# Side-chain chemistry at a minibinder interface with FlgC

The target is the flagellar basal-body rod protein FlgC from Planctomycetota: MFRTIDIITSGLVSQRQRLNTIAENVANINTTRDAEGNTAPFQRRFVAFSAEKSDGKAAGVEYQVEKDTTSDPRRVYEPNHPDADGEGYVSYPNINLVTEFVNALEASRAYEANVVSFNTTQKIGDMALRILA

The starting design is a 73-residue minibinder: DDDDDDDDDAKFAAALNDQNESMIRFIFLAQRAVRAADDGDGDDYEEIQKEARAALLEFLADVLDHMDVLEAR

Backbone model:
């Protein structure tokens, strides 16, 4: 029972982190400069999962936020933009709103399923305590 | 069993309803963006994309708020 709760909790944390990463991508869909002020589009981020073990046994899901370095930037003709190149094009992050939306739905549904499992486990335990009382 | 569960259920339902409303708005704007792109209206497409981004950010905020309500239960 405690191992099951630990696994469900790690899933809740990882899905919340996935949603935060999606929100970061959407918020930065038009970001054309890096933190140093250089003309460089924001790189899309995603959560990568691994089955890390604390003592050689499964203890849950580990995650890392990684950057997508394989996608080409989206070029848009905006010659008046301060980050426009010599041809008048601005390089934007290759982030698709519909793709991010689908990923957000998946994370939301996975999170909700884990919450249902967690609540059911707690309600069963609470009912058992009341029966014993 | 307890009235706290009923209050949390009402908050849960309200949060889910907000999430559905923002989701429907995003889908509507995404469909409008496709129509604007098919019509070749670049200015209209750009405006719709701004609204779609805002709607998606609102949906994400609603989902995160819904998660906070779920954790409070």
């Amino acid at each position: 029972m405690f191992r099951t709760i630990d696994i469900i909790t790690s899933g809740l944390v990882s899905q919340r982190q996935r949603l935060n990463t999606i929100a970061e991508n959407v918020a930065n869909i038009n970001t054309t400069r890096d933190a140093e002020g250089n003309t460089a589009p924001f790189q899309r981020r995603f959560v990568a999962f691994s089955a890390e073990k604390s003592d050689g046994k499964a203890a849950g899901v580990e995650y890392q936020v990684e950057k997508d370095t394989t996608s080409d930037p989206r070029r848009v003709y905006e010659p008046n933009h301060p980050d426009a190149d010599g041809e008048g094009y601005v390089s934007y992050p290759n982030i698709n709103l519909v793709t991010e939306f689908v990923n957000a739905l998946e994370a939301s549904r996975a999170y909700e399923a884990n919450v249902v499992s967690f609540n059911t486990t707690q309600k069963i335990g609470d009912m058992a305590l009341r029966i014993l009382a | 069993d307890d009235d706290d569960d009923d209050d949390d259920d009402a908050k849960f339902a309200a949060a889910l309803n907000d999430q559905n409303e923002s989701m429907i708005r995003f889908i509507f704007l995404a469909q409008r963006a496709v129509r604007a792109a098919d019509d070749g209206d670049g200015d209209d497409y750009e405006e719709i994309q701004k609204e779609a981004r805002a709607a998606l950010l609102e949906f994400l905020a609603d989902v995160l708020d819904h998660m906070d309500v779920l954790e409070a239960r």

The site is a largely helical surface. The binder's second helix runs from the target's Val26 and Leu97, past Leu19, to Arg16 and Tyr111, while its first helix meets Phe101. All structures and binding effects described here are computed predictions, not experimental results.

Each candidate is made from the current lead, initially the starting design, and compared with it. Edits are always to the binder, and three-letter names denote target residues unless marked as the binder's.

## The periphery and Phe101

The first candidate changes glutamate 51 to glutamine, at a second-helix position with no steady target contact. Predicted binding is essentially unchanged, and the edit is not kept. Glutamine finds no partner either, so the charge here probably matters little.

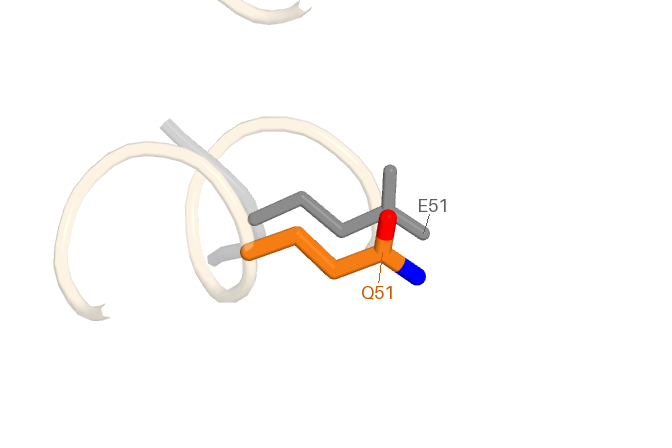
Glutamate 51 to glutamine, with no target residue near enough to draw; close-ups show old side chains in gray, new ones in orange and target residues in blue. These views use one predicted model apiece and draw its polar contacts as dashes; some don't hold up in repeat predictions, and the text doesn't count them.

Changing isoleucine 27 to threonine alters a first-helix side chain that packs on Phe101. Computed binding holds level, and the current lead stays. Threonine only grazes the ring, suggesting that this packing is dispensable.

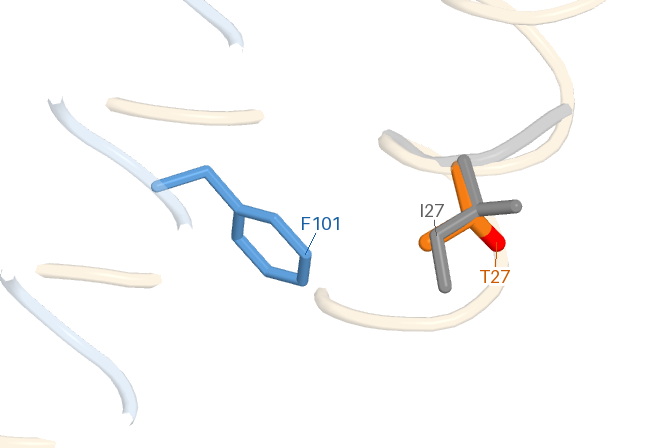
Isoleucine 27 to threonine, beside Phe101.

## The face of the second helix

One candidate combines leucine 60 to tryptophan, leucine 64 to tyrosine, aspartate 68 to glutamine and glutamate 71 to phenylalanine. Leucine 60 rests on Ile22, Ala23 and Val26, and leucine 64 on Leu19. Both acids form salt bridges with Arg16, and the glutamate also contacts Tyr111. Predicted binding is greatly reduced, with no reliable pose. Crowding and lost charge pairing are plausible causes, but cannot be separated.

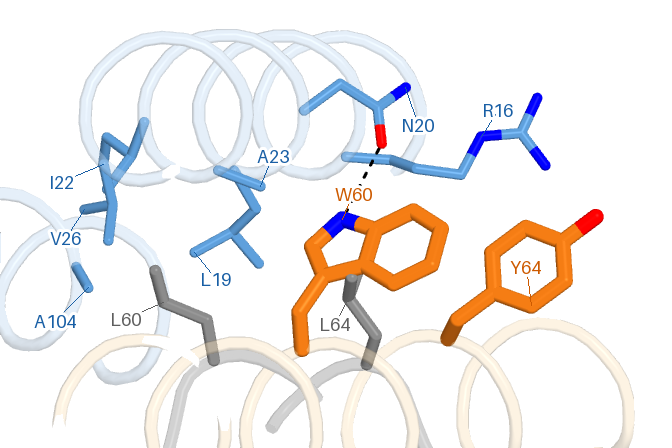
Leucine 60 to tryptophan and leucine 64 to tyrosine, near Arg16, Leu19, Ile22, Ala23 and Val26.

Another joins isoleucine 27 to valine, glutamine 49 to tyrosine, arginine 53 to phenylalanine and leucine 70 to phenylalanine. Positions 27, 49 and 70 lie against Phe101, Leu97 (barely) and Val115 respectively, while the arginine hydrogen-bonds to the backbone of Val26 and Ala27. Computed binding goes down sharply, and the binder cannot be placed confidently. Phenylalanine cannot supply the arginine's hydrogen bonds, which may contribute.

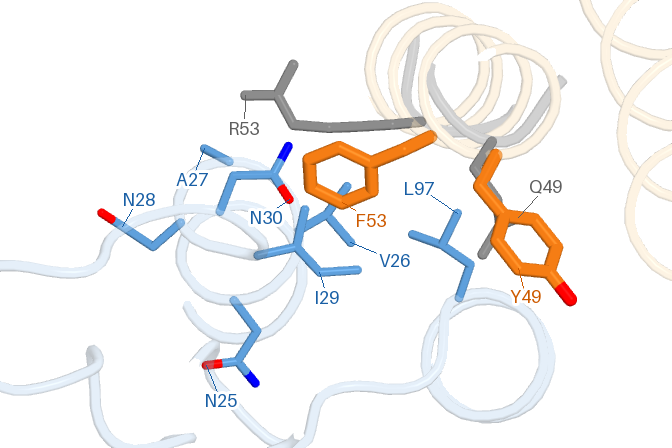
Arginine 53 to phenylalanine and glutamine 49 to tyrosine, laid onto the earlier pose near Val26, Ala27, Ile29 and Leu97.

Leucine 56 to phenylalanine, paired with aspartate 68 to leucine, affects packing among Val26, Leu97 and Phe101 and a salt bridge to Arg16. The pair is predicted to diminish binding, and the pose is uncertain. The ring may fit poorly, or Arg16 may lack a polar partner. The starting design remains the current lead.

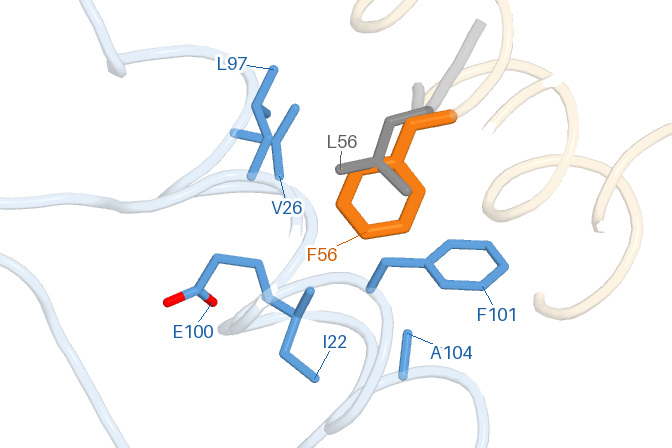
Leucine 56 to phenylalanine, among Val26, Leu97 and Phe101.

## Around Phe101 and Leu105

The next edits are glutamine 19 to lysine, at a residue brushing Ser108, and phenylalanine 59 to tryptophan, at one packed on Phe101 and Leu105. Predicted binding is improved, and this becomes the current lead. Lysine makes no steady contact, whereas tryptophan keeps both partners and adds Ala104. Broader nonpolar coverage may help, although the binder's Asp9 and Phe12 also gain contacts.

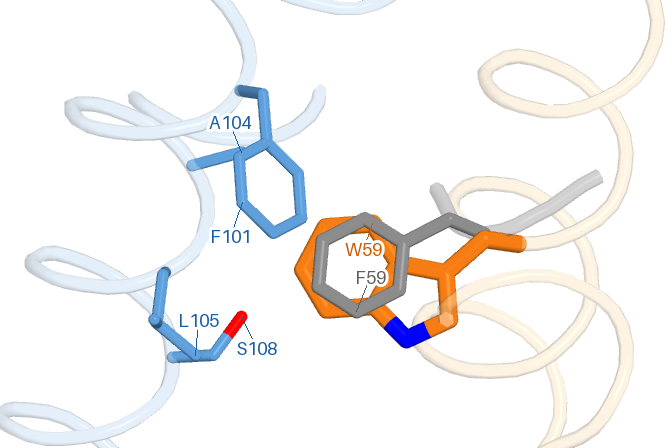
Phenylalanine 59 to tryptophan, against Phe101, Ala104 and Leu105.

A further candidate carries aspartate 1 to asparagine, methionine 23 to glutamine, histidine 66 to phenylalanine and leucine 70 to isoleucine. The methionine packs on Phe101 and Leu105, the leucine skims Tyr111 and Val115, and the others lack steady partners. Computed binding goes up, and all four edits are kept. Glutamine retains Phe101, phenylalanine grazes Glu112 and isoleucine settles on Val115, while the binder's Asp9 and Phe12 lose their new contacts. These mixed changes leave the gain unexplained.

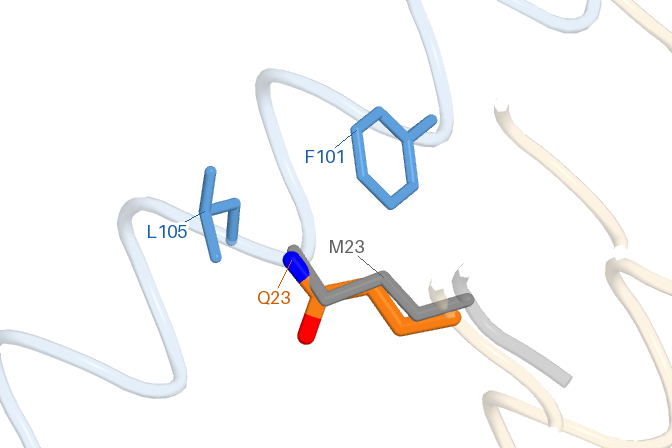
Methionine 23 to glutamine, beside Phe101 and Leu105.

## Around Arg16 and Leu19

Changing leucine 64 to isoleucine reshapes a side chain resting on Leu19. Predicted binding barely moves, and leucine stays. Isoleucine leaves Leu19 and lightly touches Arg16 and Asn20, so that particular packing seems inessential.

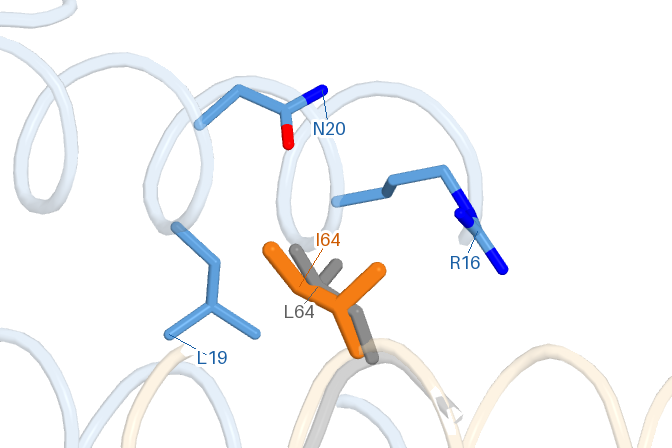
Leucine 64 to isoleucine, near Arg16, Leu19 and Asn20.

Isoleucine 27 to leucine and valine 63 to methionine alter contacts with Phe101 and Leu19 respectively. Together they are predicted to diminish binding severely and are discarded. Both contacts survive, and methionine adds Ser108, so the contacts do not explain the loss.

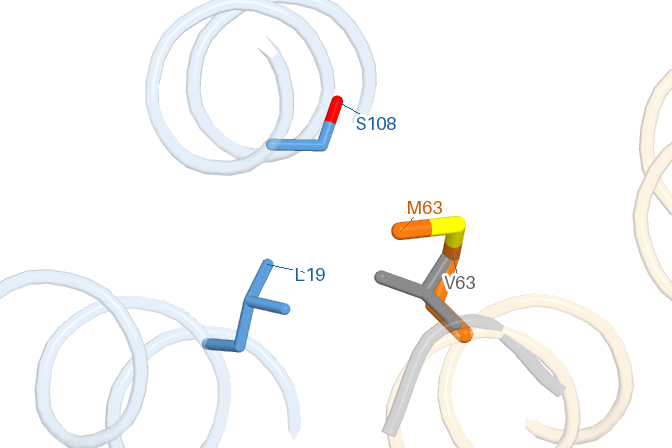
Valine 63 to methionine, beside Leu19 and Ser108.

Next come glutamine 23 to arginine, alanine 52 to leucine, leucine 64 to valine and aspartate 68 to serine. The old residues respectively pack on Phe101, graze Leu97, pack on Leu19 and pair with Arg16. Computed binding goes down, so the current lead stands. Valine loses Leu19, serine offers Arg16 only a hydrogen bond, and the binder's Phe26 leaves Leu97. Several small losses may be accumulating.

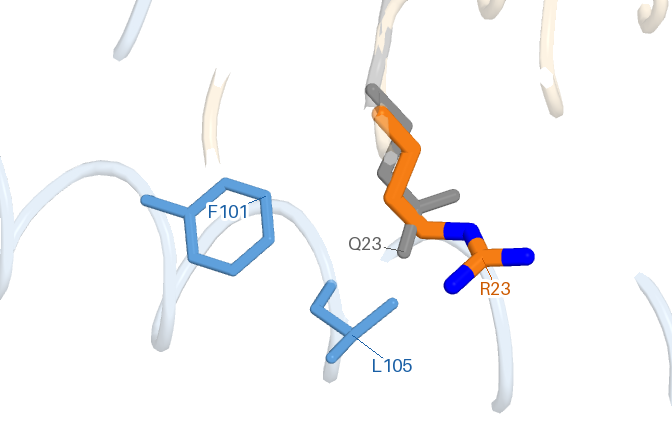
Glutamine 23 to arginine, near Phe101 and Leu105.

Leucine 64 to methionine, aspartate 68 to asparagine and isoleucine 70 to methionine modify the partners of Leu19, Arg16 and Val115. Predicted binding is about the same, and none is adopted. The methionines keep their partners and add Asn20 and Glu112 respectively, while asparagine hydrogen-bonds to Arg16. The salt bridge appears replaceable in this setting.

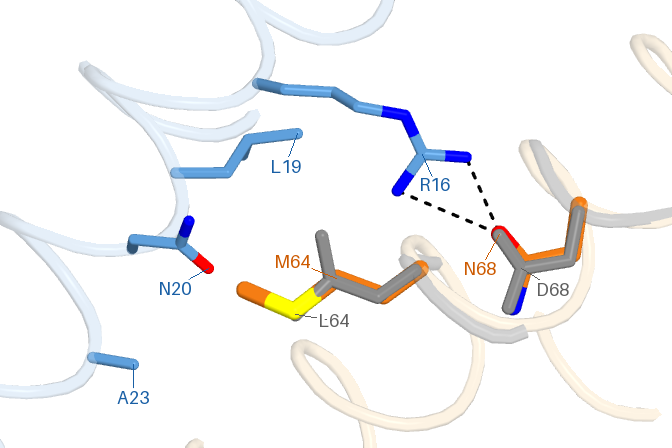
Leucine 64 to methionine and aspartate 68 to asparagine, near Arg16, Leu19 and Asn20.

## The binder's C-terminal end

Glutamate 71 to phenylalanine, now made alone, removes a salt bridge to Arg16 along with hydrogen bonding and packing against Tyr111. The edit is predicted to boost binding and enters the current lead. The ring packs on Leu12 and Phe118, and burying this nonpolar patch probably outweighs the lost polar contacts. The earlier four-edit loss therefore likely involved its companions.

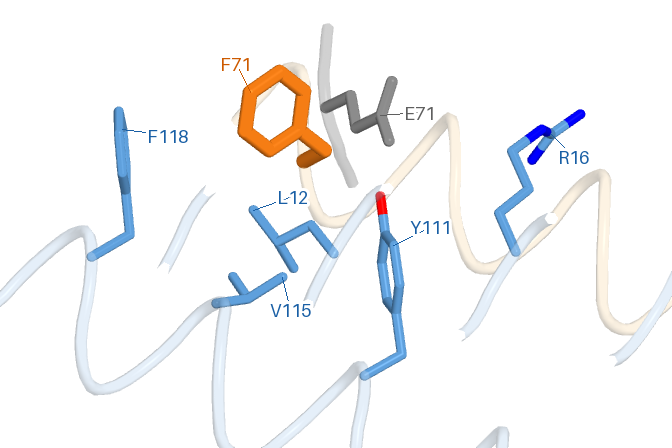
Glutamate 71 to phenylalanine, among Leu12, Arg16, Tyr111 and Phe118.

Phenylalanine 66 to histidine accompanies methionine 67 to glutamine. The ring grazes Glu112, while the methionine packs on Arg16, Leu19 and Tyr111. Predicted binding is strongly reduced, and neither is kept. Histidine still grazes Glu112, and glutamine retains only Tyr111. Either edit, or their combination, could be responsible.

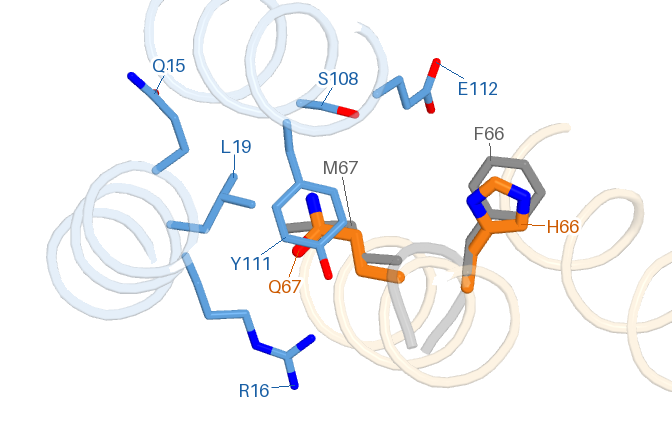
Methionine 67 to glutamine and phenylalanine 66 to histidine, near Arg16, Leu19, Tyr111 and Glu112.

Another candidate makes phenylalanine 26 to leucine, methionine 67 to arginine and isoleucine 70 to threonine. Phenylalanine covers Leu97 and Phe101, methionine sits as before, and isoleucine touches Tyr111, Glu112 and Val115. Computed binding goes down steeply, without a trustworthy pose, and the edits are dropped. Reduced nonpolar cover or a positive charge beside Arg16 could contribute.

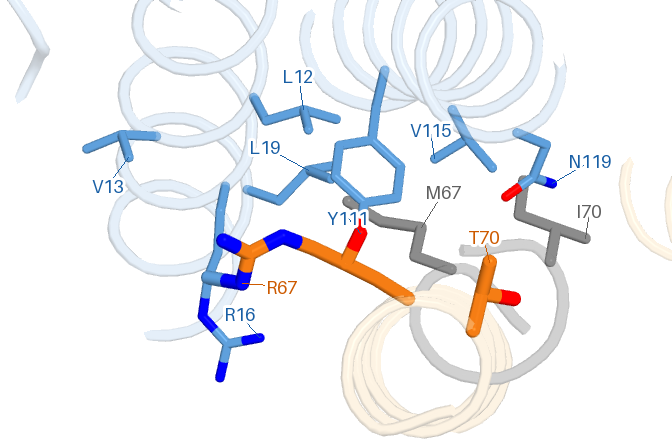
Methionine 67 to arginine and isoleucine 70 to threonine, near Arg16, Tyr111 and Val115.

## Around Val26 and Leu97

Glutamine 49 to glycine, leucine 56 to valine and phenylalanine 66 to tryptophan are tried together. The leucine packs among Val26, Leu97 and Phe101, and the others skim Leu97 and Glu112 respectively. Predicted binding is much reduced, leaving the current lead in place. Valine keeps the same partners and tryptophan packs on Glu112, though the binder's Arg53 loses Leu97. The contacts explain little; glycine may destabilize the helix.

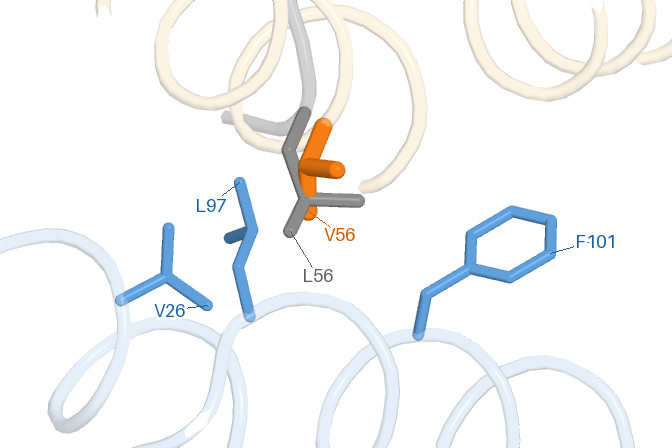
Leucine 56 to valine, among Val26, Leu97 and Phe101.

Phenylalanine 26 to glutamine, by itself, replaces the first-helix ring lying on Leu97 and Phe101. It is predicted to diminish binding greatly and is rejected. Glutamine has no steady contact, the pose shifts, and the binder's Gln23, Leu56 and Trp59 each lose a partner. The ring appears to anchor this hydrophobic cluster.

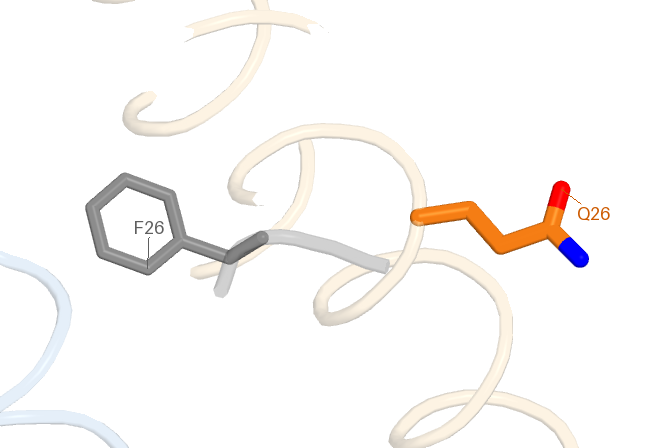
Phenylalanine 26 to glutamine, with the old binder laid onto the new pose and no target residue within drawing distance.

The following candidate combines isoleucine 27 to threonine, arginine 53 to glutamine and methionine 67 to asparagine. Isoleucine touches Phe101, arginine bonds to the Val26 and Ala27 backbone, and methionine spans Arg16, Leu19 and Tyr111. Computed binding goes up, giving a new current lead. Threonine keeps Phe101, and glutamine keeps the Val26 hydrogen bond while packing on Ile29 and Leu97. Asparagine retains only Tyr111, but the binder's Val63 now packs on Leu19, perhaps compensating. No single edit can be credited.

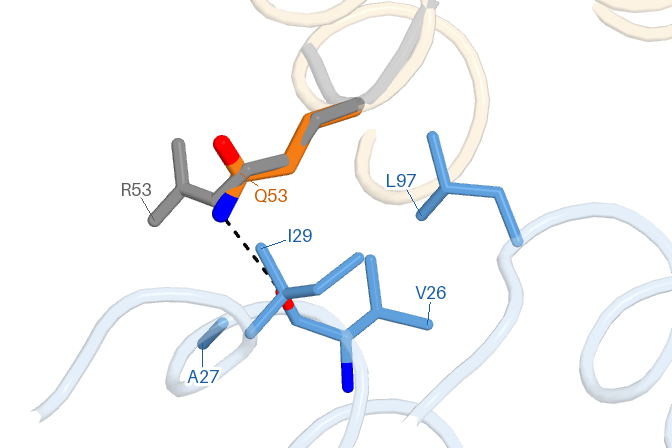
Arginine 53 to glutamine, beside Val26, Ala27, Ile29 and Leu97.

Leucine 56 to methionine, asparagine 67 to methionine, aspartate 68 to glutamate and phenylalanine 71 to leucine follow. The old residues respectively contact the Val26 cluster, Tyr111, Arg16, and Leu12 with Phe118. Predicted binding is reduced, and the set is dropped. Both methionines gain partners and the salt bridge persists, but leucine misses Leu12 and the binder's Gln53 leaves Leu97. Thinner coverage of the Leu12 patch may be partly responsible.

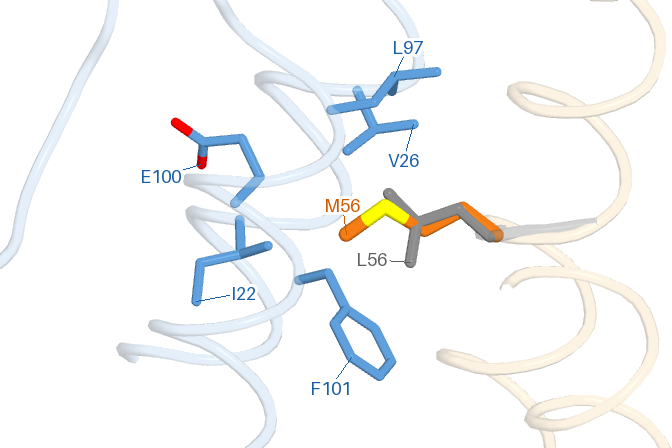
Leucine 56 to methionine, near Val26, Leu97, Glu100 and Phe101.

## Between Arg16 and Tyr111

Leucine 64 to aspartate and asparagine 67 to leucine change residues packed on Arg16 and Leu19, and on Tyr111, respectively. Computed binding goes down sharply, and the current lead is retained. Aspartate forms a salt bridge with Arg16, and leucine touches Arg16 and Tyr111, but the pose shifts, loosening first-helix contacts with Leu97 and Phe101. A charge may be poorly suited to a position so near Leu19.

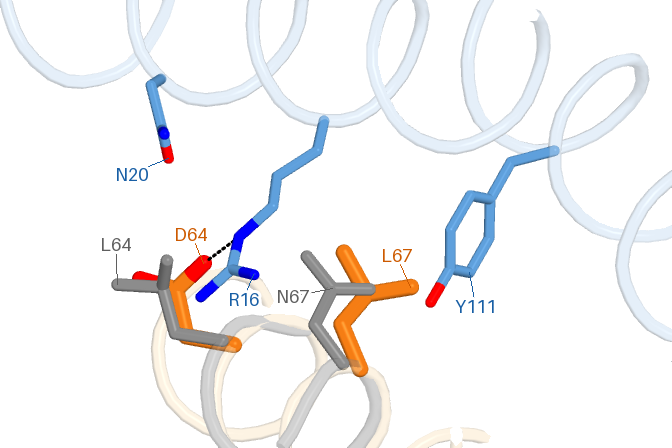
Leucine 64 to aspartate and asparagine 67 to leucine, near Arg16, Asn20 and Tyr111, with the old binder laid onto the new pose.

## What the FlgC surface favors

The best design has a confidently modelled interface and far better predicted binding than the start. It carries the binder residues Asn1, Lys19, Gln23, Thr27, Gln53, Trp59, Phe66, Asn67, Ile70 and Phe71.

Its sequence is: NDDDDDDDDAKFAAALNDKNESQIRFTFLAQRAVRAADDGDGDDYEEIQKEAQAALLEWLADVLDFNDVIFAR

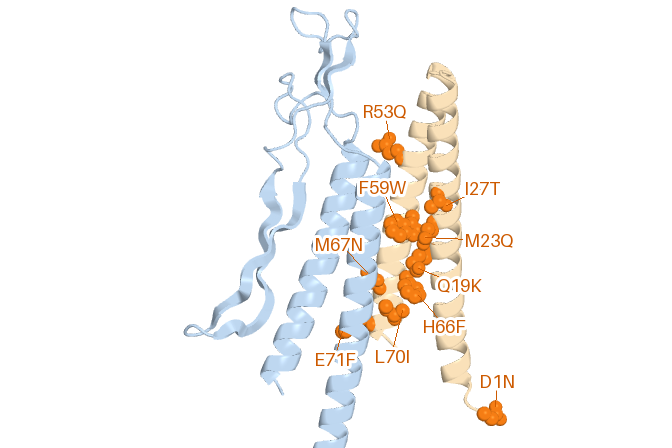
The final complex, with the target pale blue, the binder pale orange and side chains that differ from the start as orange spheres.

The predictions favor aromatic residues on two nonpolar patches. Single edits support phenylalanine at binder position 26, over Leu97 and Phe101, and at 71, over Leu12 and Phe118. Combined edits suggest tryptophan at 59, across Phe101, Ala104 and Leu105.

Between these, the predictions favor moderate aliphatic side chains: leucine at 56, 57 and 60 around Val26, valine at 63 on Leu19, and leucine, isoleucine or methionine at 64. Isoleucine or methionine at 70 covers Val115. Position 53 suits a hydrogen-bond donor to the Val26 backbone, and 68 suits aspartate or asparagine facing Arg16. Positions 23, 27 and 67 can accept certain neutral polar residues.

The clearest thing to avoid is losing the ring at 26. Less certainly, since the edits came in groups, the predictions disfavor replacing leucine 56, enlarging 60 or 63, removing the donor at 53, or placing a charge at 64 or 67.